The starting design was a 112-residue nanobody modelled against the DUF3052 domain-containing protein of Streptomyces longisporoflavus, with its CDRs and part of its framework lying along a target helix. All the structures and outcomes here were computed, and none was measured at the bench.

Target sequence: MSETARQASSGRDLAERLGFEPSQTVLVFGRGGECDQALRASIEEVTGAEVVNEEYADAVDVVLLWWRRDDGDLRDTLTRAKESLADGGRIWLLTPKVEHDGYVDPSEINDSGQAAGLGQTSSITLTRNWLAACLQPPAVM

Starting nanobody, numbered sequentially rather than by an antibody scheme: EVQLVESGGGLVQAGGSLRLSCVASGITVETAVLAWYRQPPGNERDWVATIHGSTKLYADSVKGRFTVSRDNAKNTLYLQMNSLEPEDTATYYCWDFIDDIWGQGTLVTVSS

Folding the sequences together gives this model.
Amino acid sequence: MSETARQASSGRDLAERLGFEPSQTVLVFGRGGECDQALRASIEEVTGAEVVNEEYADAVDVVLLWWRRDDGDLRDTLTRAKESLADGGRIWLLTPKVEHDGYVDPSEINDSGQAAGLGQTSSITLTRNWLAACLQPPAVM
Amino acid sequence: EVQLVESGGGLVQAGGSLRLSCVASGITVETAVLAWYRQPPGNERDWVATIHGSTKLYADSVKGRFTVSRDNAKNTLYLQMNSLEPEDTATYYCWDFIDDIWGQGTLVTVSS
């Protein structure tokens, strides 16, 4: 029962917890290694549209940002990601778990988000190796 | 607890076809996010294909020649490889995205 329940919910439960909806435009920044194509497939299964990259000119509903501790200035990166968002949009910041290279201290995520005008609204385990933190601008609804 | 076991590799002539299998235990392939990767001799591991639900993604180098699929009753992932070329020679691995589990691999050798 527990094995079947975990198996039945693995990909689908993740997509639901990340909050993807049909027709959303999703922009992907950074490099997730082996995880890039797998997460893309999971997203596109729900949205029905291909994810976009940094060359996309219009506002997007969700930004996915793969980020490791030494990838540079998180505040600046979050500020640019925020500028890509449509009203009501959100950023999923994807960082390694504590046991992996590139782990990002939760206080750094919180501080960098606040400096960019973003609040963290949730955090989930994305995979065995990755965490996801949802960052959003102040509500506009 | 999660295990992935590849099979179906072997020696095949260029232009030929081969079907690889990846039998899963500890996960349900129907709902999983699964991928095929390959490692050519002396090179890094390259992405080949990914499947989740009805969504299938392929590397440009294999589009039109390879097809990923699954049999939910057998809890098995497949890679149908057609029009094989010597550059397709590699050890092929299946991979479970959520659990970060790799199989042990199956060797495919394409001879001219």

The binder's CDR2 covered one end of the helix, where H52, T55 and L57 met target A41, and S54 and T55 hydrogen bonded to target E45. At the other end, framework Y37 and W102 lay against target E34, and W47 against target Q37. CDR3 placed W95 and F97 by target C35 and A38, then reached the target loop carrying R128 and N129.

The first candidate combined W95Y and F97A in CDR3. W95 had rested on target E34, C35 and A38, and F97 on target C35, A38, L39 and T127. The pair made a better predicted binder and became the running best. Y95 kept only E34, A97 just grazed the surface, and binder T31 and H52 lost their contacts with target G11. Two large rings may have crowded this part of the helix, although neither edit can be credited alone.

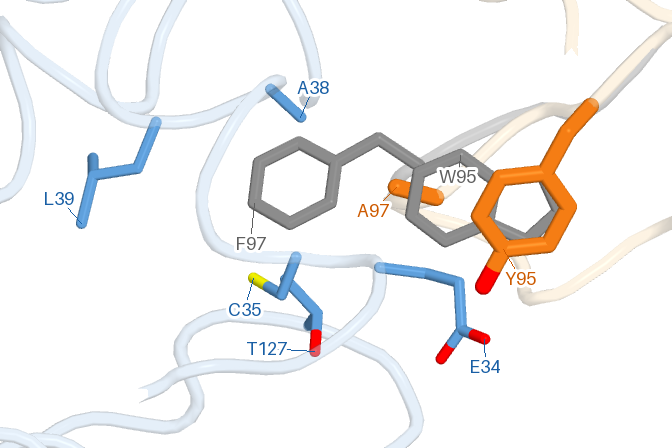
W95Y and F97A beside target E34, C35, A38, L39 and T127, with old side chains in gray, new ones in orange and target residues in blue. The close-ups each come from a single predicted structure, whose polar contacts are dashed; the text follows the consensus of the predictions, so the two can differ.

Next came A97F with I98E. A97 had only brushed the target, while I98 leaned on target L14 and shared a backbone hydrogen bond with target R128. This was a far poorer predicted binder, and it could not be placed reliably on the target. A carboxylate is an unpromising partner for leucine, and the returning ring may have brought back the crowding, so either edit could have been responsible.

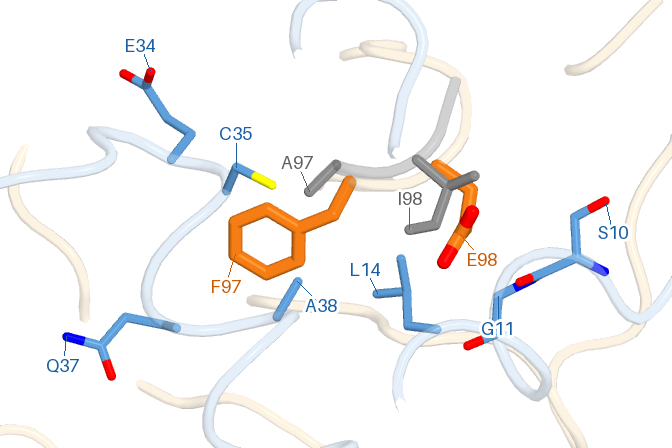
A97F and I98E laid onto the earlier design's pose, near target L14, E34, C35 and A38.

S54V in CDR2 was paired with D99T in CDR3. S54 had hydrogen bonded to target E45 through both backbone and side chain, and D99 had made glancing contact with target R128. The result was a much poorer predicted binder than the running best. V54 retained only the backbone bond, and T99 still skimmed R128. Those small changes do not explain so large a drop. A beta-branched side chain might have strained either loop, or removing the negative charge at 99 might have mattered.

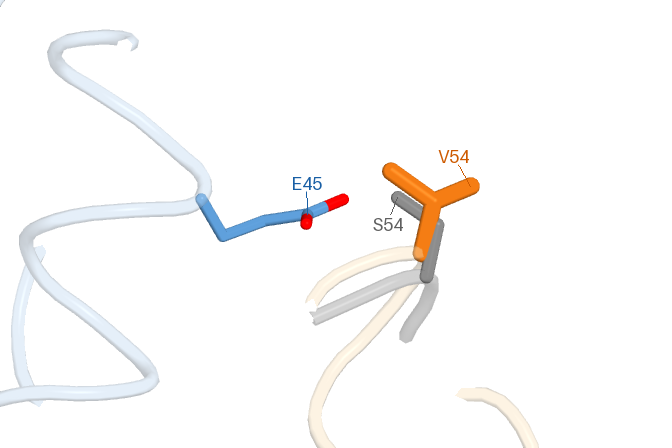
The S54V edit next to target E45.

A97S added a hydroxyl to the small CDR3 residue that sat in light contact with target E34, C35, A38 and T127. Predicted binding was essentially unchanged, so alanine stayed. The serine touched E34, A38 and T127 just as lightly, while binder D100 lost its close packing against target N129. The position seemed to accept a small side chain, whether polar or not.

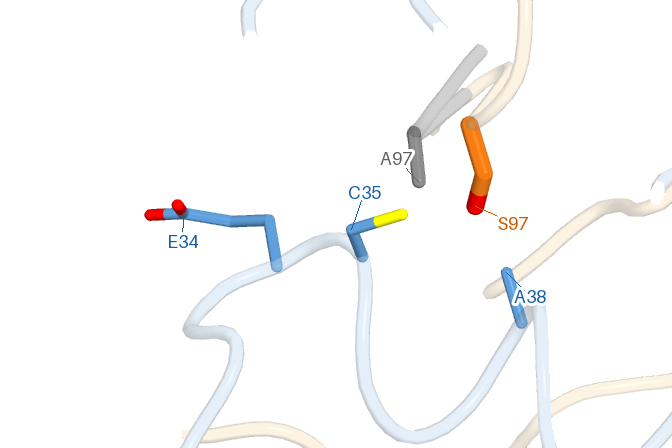
A97S with target E34, C35 and A38.

In CDR2, L57F replaced a leucine that lay across target R40 and A41. The candidate came out as a far poorer predicted binder and was dropped. It had no dependable docked arrangement from which to read contacts. A plausible inference is that leucine fitted closely against the helix, where a broader, rigid ring had no room.

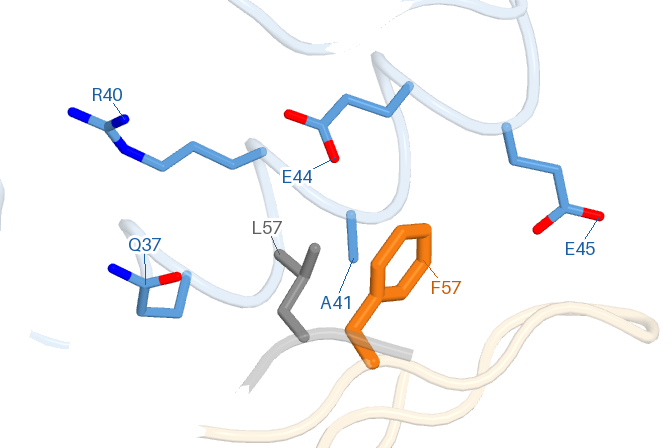
L57F among target Q37, R40, A41, E44 and E45.

D100S shortened a CDR3 residue that had pressed against target R128 and N129 and hydrogen bonded to the latter. That gave a poorer predicted binder, and aspartate was kept. Serine preserved the hydrogen bond and the R128 contact but no longer fitted snugly against N129. The loss of that fit, or of a negative charge beside an arginine, probably accounted for the decline.

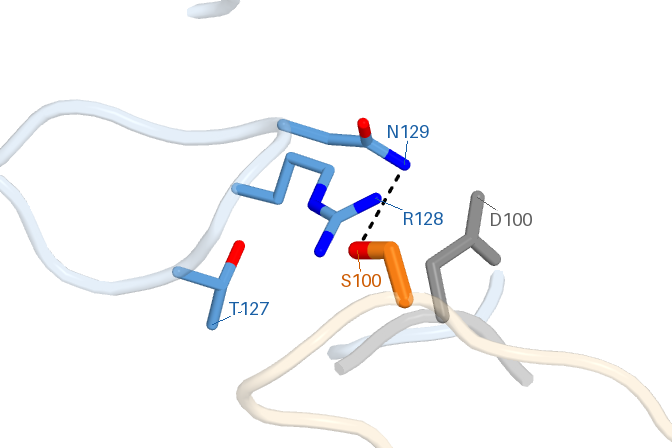
D100S beside target T127, R128 and N129.

Another candidate introduced two tyrosines, V33Y in CDR1 and D100Y in CDR3. V33 had sat on target A38, and D100 against target R128 and N129. A much poorer predicted binder resulted, with no trustworthy placement on the target. Tyrosine may have been too large for the space over A38, and D100Y also removed the acid near R128. The two effects could not be separated.

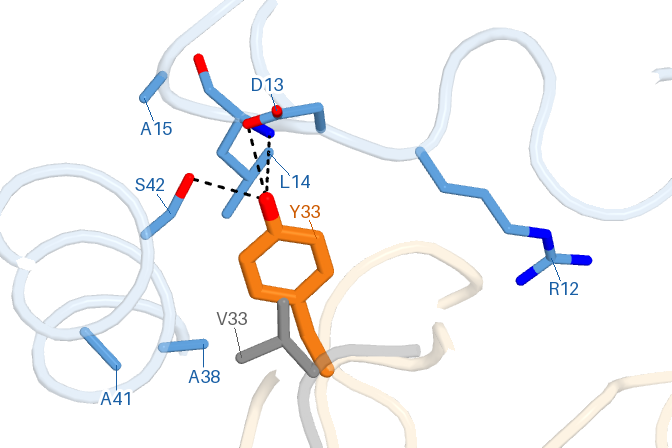
V33Y with target R12, D13, L14, A38, A41 and S42.

G53R gave a long, charged side chain to a CDR2 position that had scarcely reached target E45. It was a better predicted binder and took over as the running best. R53 lay against E45 and formed a salt bridge with target D13. Arginine suits such acidic surroundings, but the gain could also have come from simply covering E45, or from steadying the loop by replacing a flexible glycine.

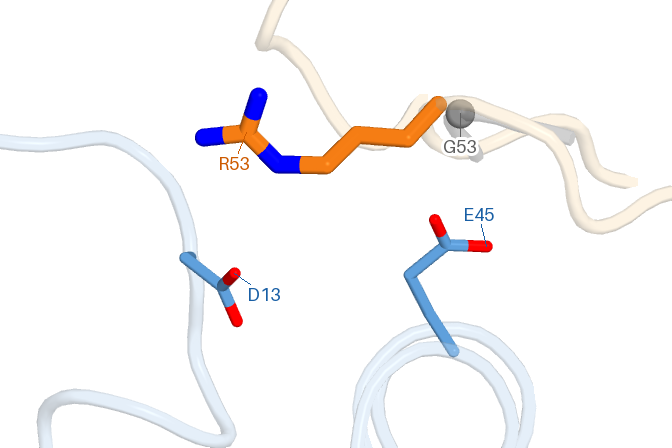
G53R with target D13 and E45.

T50H, also in CDR2, changed a threonine that made faint contact with target Q37, A38 and A41. Against the running best, this was a far poorer predicted binder. Its position on the target became uncertain, and the likeliest reading is that the imidazole ring did not fit between the binder and the helix. Light contact need not mean spare room.

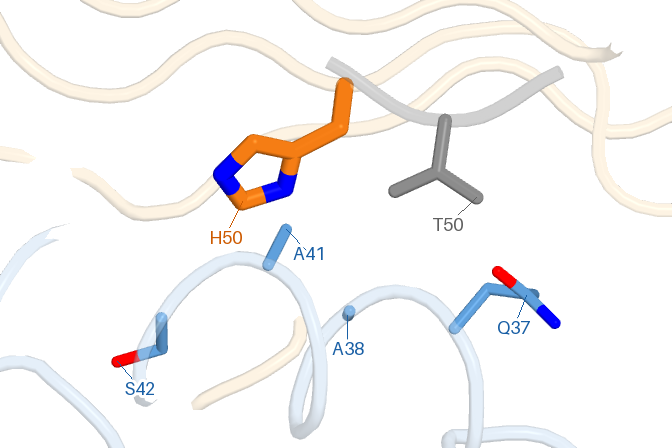
T50H facing target Q37, A38, A41 and S42.

R53Q and I98V were then tried together. R53 had engaged target D13 and E45, while I98 touched target R12 and L14 and bonded to the backbone of target R128. The candidate was neither a better nor a poorer predicted binder, so both edits were left behind. Q53 still covered E45 without the salt bridge, V98 kept the isoleucine's contacts, and binder I27 gained a contact with target R12. Unless the other changes compensated, the D13 salt bridge was dispensable.

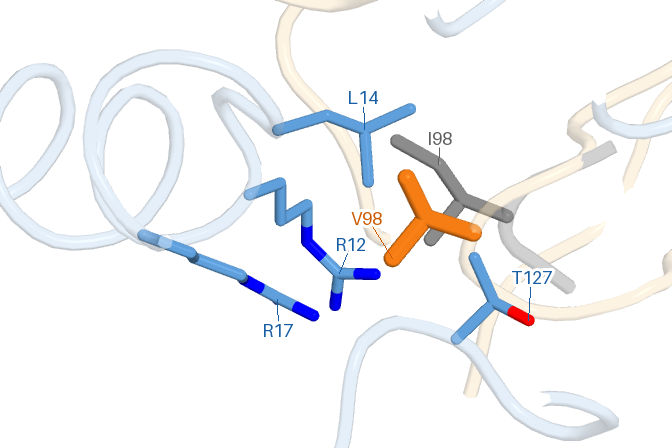
I98V near target R12, L14, R17 and T127.

V33T exchanged a methyl group for a hydroxyl on the CDR1 residue resting on target A38. This produced a better predicted binder, which was carried forward as the running best. T33 rested on A38 as valine had, so the contacts do not explain the gain. Threonine may have offered the same compact shape with a better match to polar surroundings.

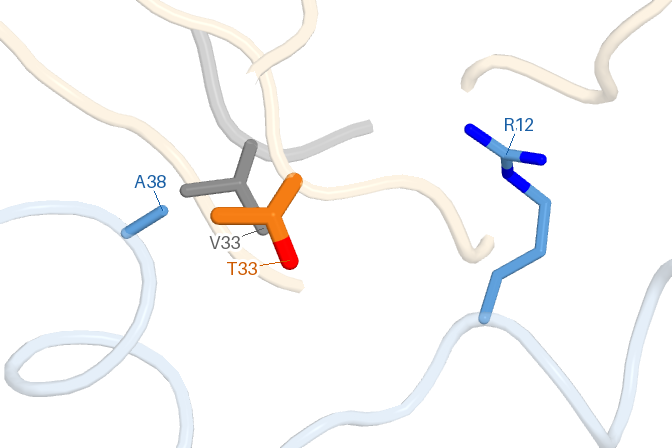
V33T with target R12 and A38.

Y95W and A97F restored the original CDR3 aromatics. Y95 had been in contact with target E34, and A97 had only skirted target E34, C35, A38 and T127. The reversion was a far poorer predicted binder and was not kept. W95 regained C35 and A38, and F97 reached target L14, C35, A38, L39 and T127. Meanwhile, binder T50 lost its packing on target Q37, as did binder T55 on target E44. The bulky pair probably gained local contact at the expense of how CDR2 sat on the helix.

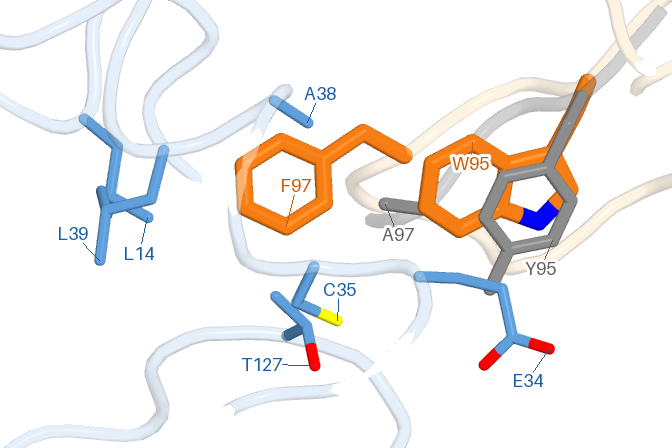
Y95W and A97F among target L14, E34, C35, A38, L39 and T127.

T50Y in CDR2 came with D99R in CDR3. In the running best, T50 nestled against target Q37, and D99 formed a salt bridge with target R12. Together the edits made a much poorer predicted binder, for which no reliable complex emerged. A ring at 50 may have been too big, as suspected with histidine, and arginine at 99 would have set one positive charge against another. Either could have been enough.

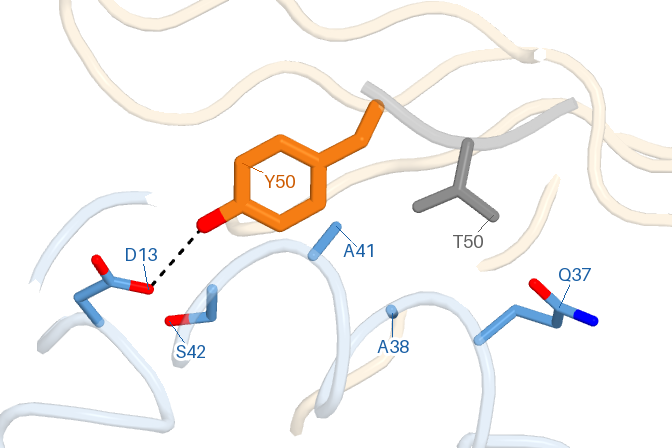
T50Y with target D13, Q37, A38, A41 and S42.

Y95R put an arginine in place of the CDR3 tyrosine lying against target E34. The candidate was a poorer predicted binder, so tyrosine remained. R95 still touched E34 but formed no salt bridge, and binder T55 lost its contact with target E44. The shape of the tyrosine ring apparently served this spot better than an opposite charge on a flexible chain.

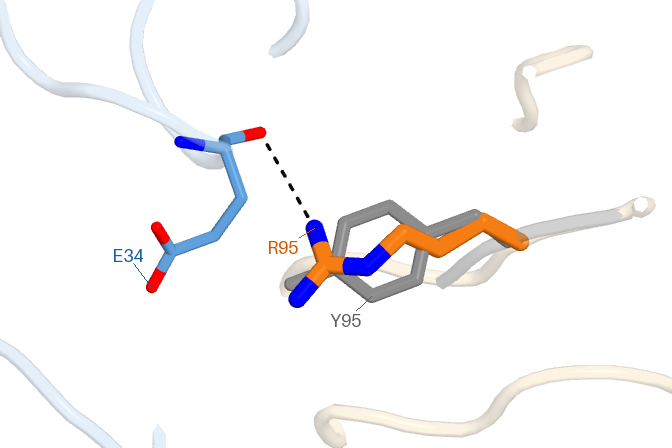
Y95R beside target E34.

S54Y replaced the CDR2 serine whose backbone and hydroxyl both bonded to target E45. As a predicted binder it was about level with the running best, which stayed in place. Y54 kept the backbone bond and traded the side-chain bond for packing against E45, while binder T55 lost contact with target E44. The serine hydroxyl therefore seemed replaceable, suggesting that the earlier drop with S54V and D99T owed more to valine itself or to the edit at 99.

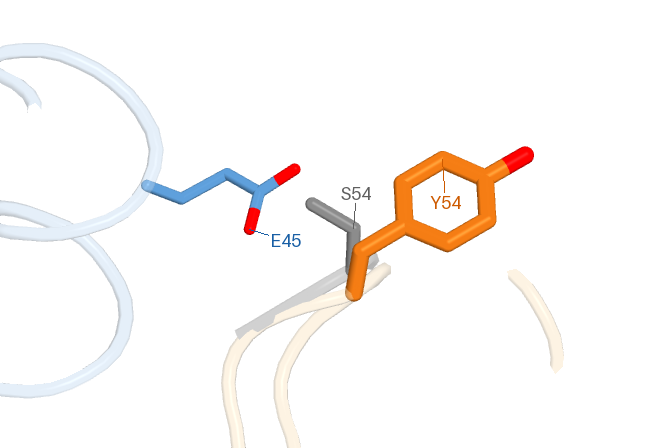
S54Y alongside target E45.

The best design overall was the one reached with V33T, carrying V33T, G53R, W95Y and F97A. It was a far better predicted binder than the start, and its interface was modelled with confidence.

Final sequence: EVQLVESGGGLVQAGGSLRLSCVASGITVETATLAWYRQPPGNERDWVATIHRSTKLYADSVKGRFTVSRDNAKNTLYLQMNSLEPEDTATYYCYDAIDDIWGQGTLVTVSS

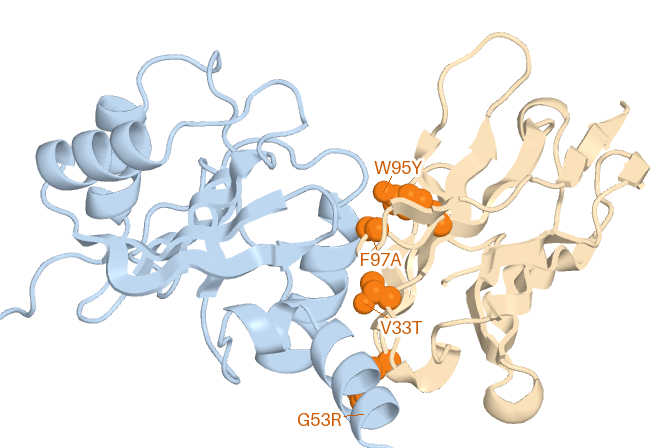
The whole final complex, with the target in pale blue, the binder in pale orange and the side chains that differ from the start as orange spheres.

Against this target, the predictions favored a binder that sat closely along the stretch from target E34 to E45. Binder Y37, Y95 and W102 gathered around E34, W47 met Q37, and H52, R53, S54, T55 and L57 covered the far end of the helix. The framework aromatics, H52 and T55 were never edited, so their importance rests on contacts alone. Facing the helix, the preferred binder residues were modest in size: threonine at 33 and 50, leucine at 57, and alanine or serine at 97. Tyrosine was favored at 95. Position 53 did well with a long polar side chain over target E45, and 54 accepted serine or tyrosine.

In the rest of CDR3, the predictions favored an aliphatic residue at 98 against target L14, with its backbone bonded to target R128. They also favored keeping the acids, since binder D96 and D99 paired with target R12 in the final model and D100 lay against target R128 and N129, though only D100 was tested alone. The changes to avoid were rings at 50 or 57, arginine at 95, and tryptophan at 95 together with phenylalanine at 97. On the weaker evidence of paired edits, tyrosine at 33 or 100, valine at 54, glutamate at 98 and replacement of D99 were also disfavored.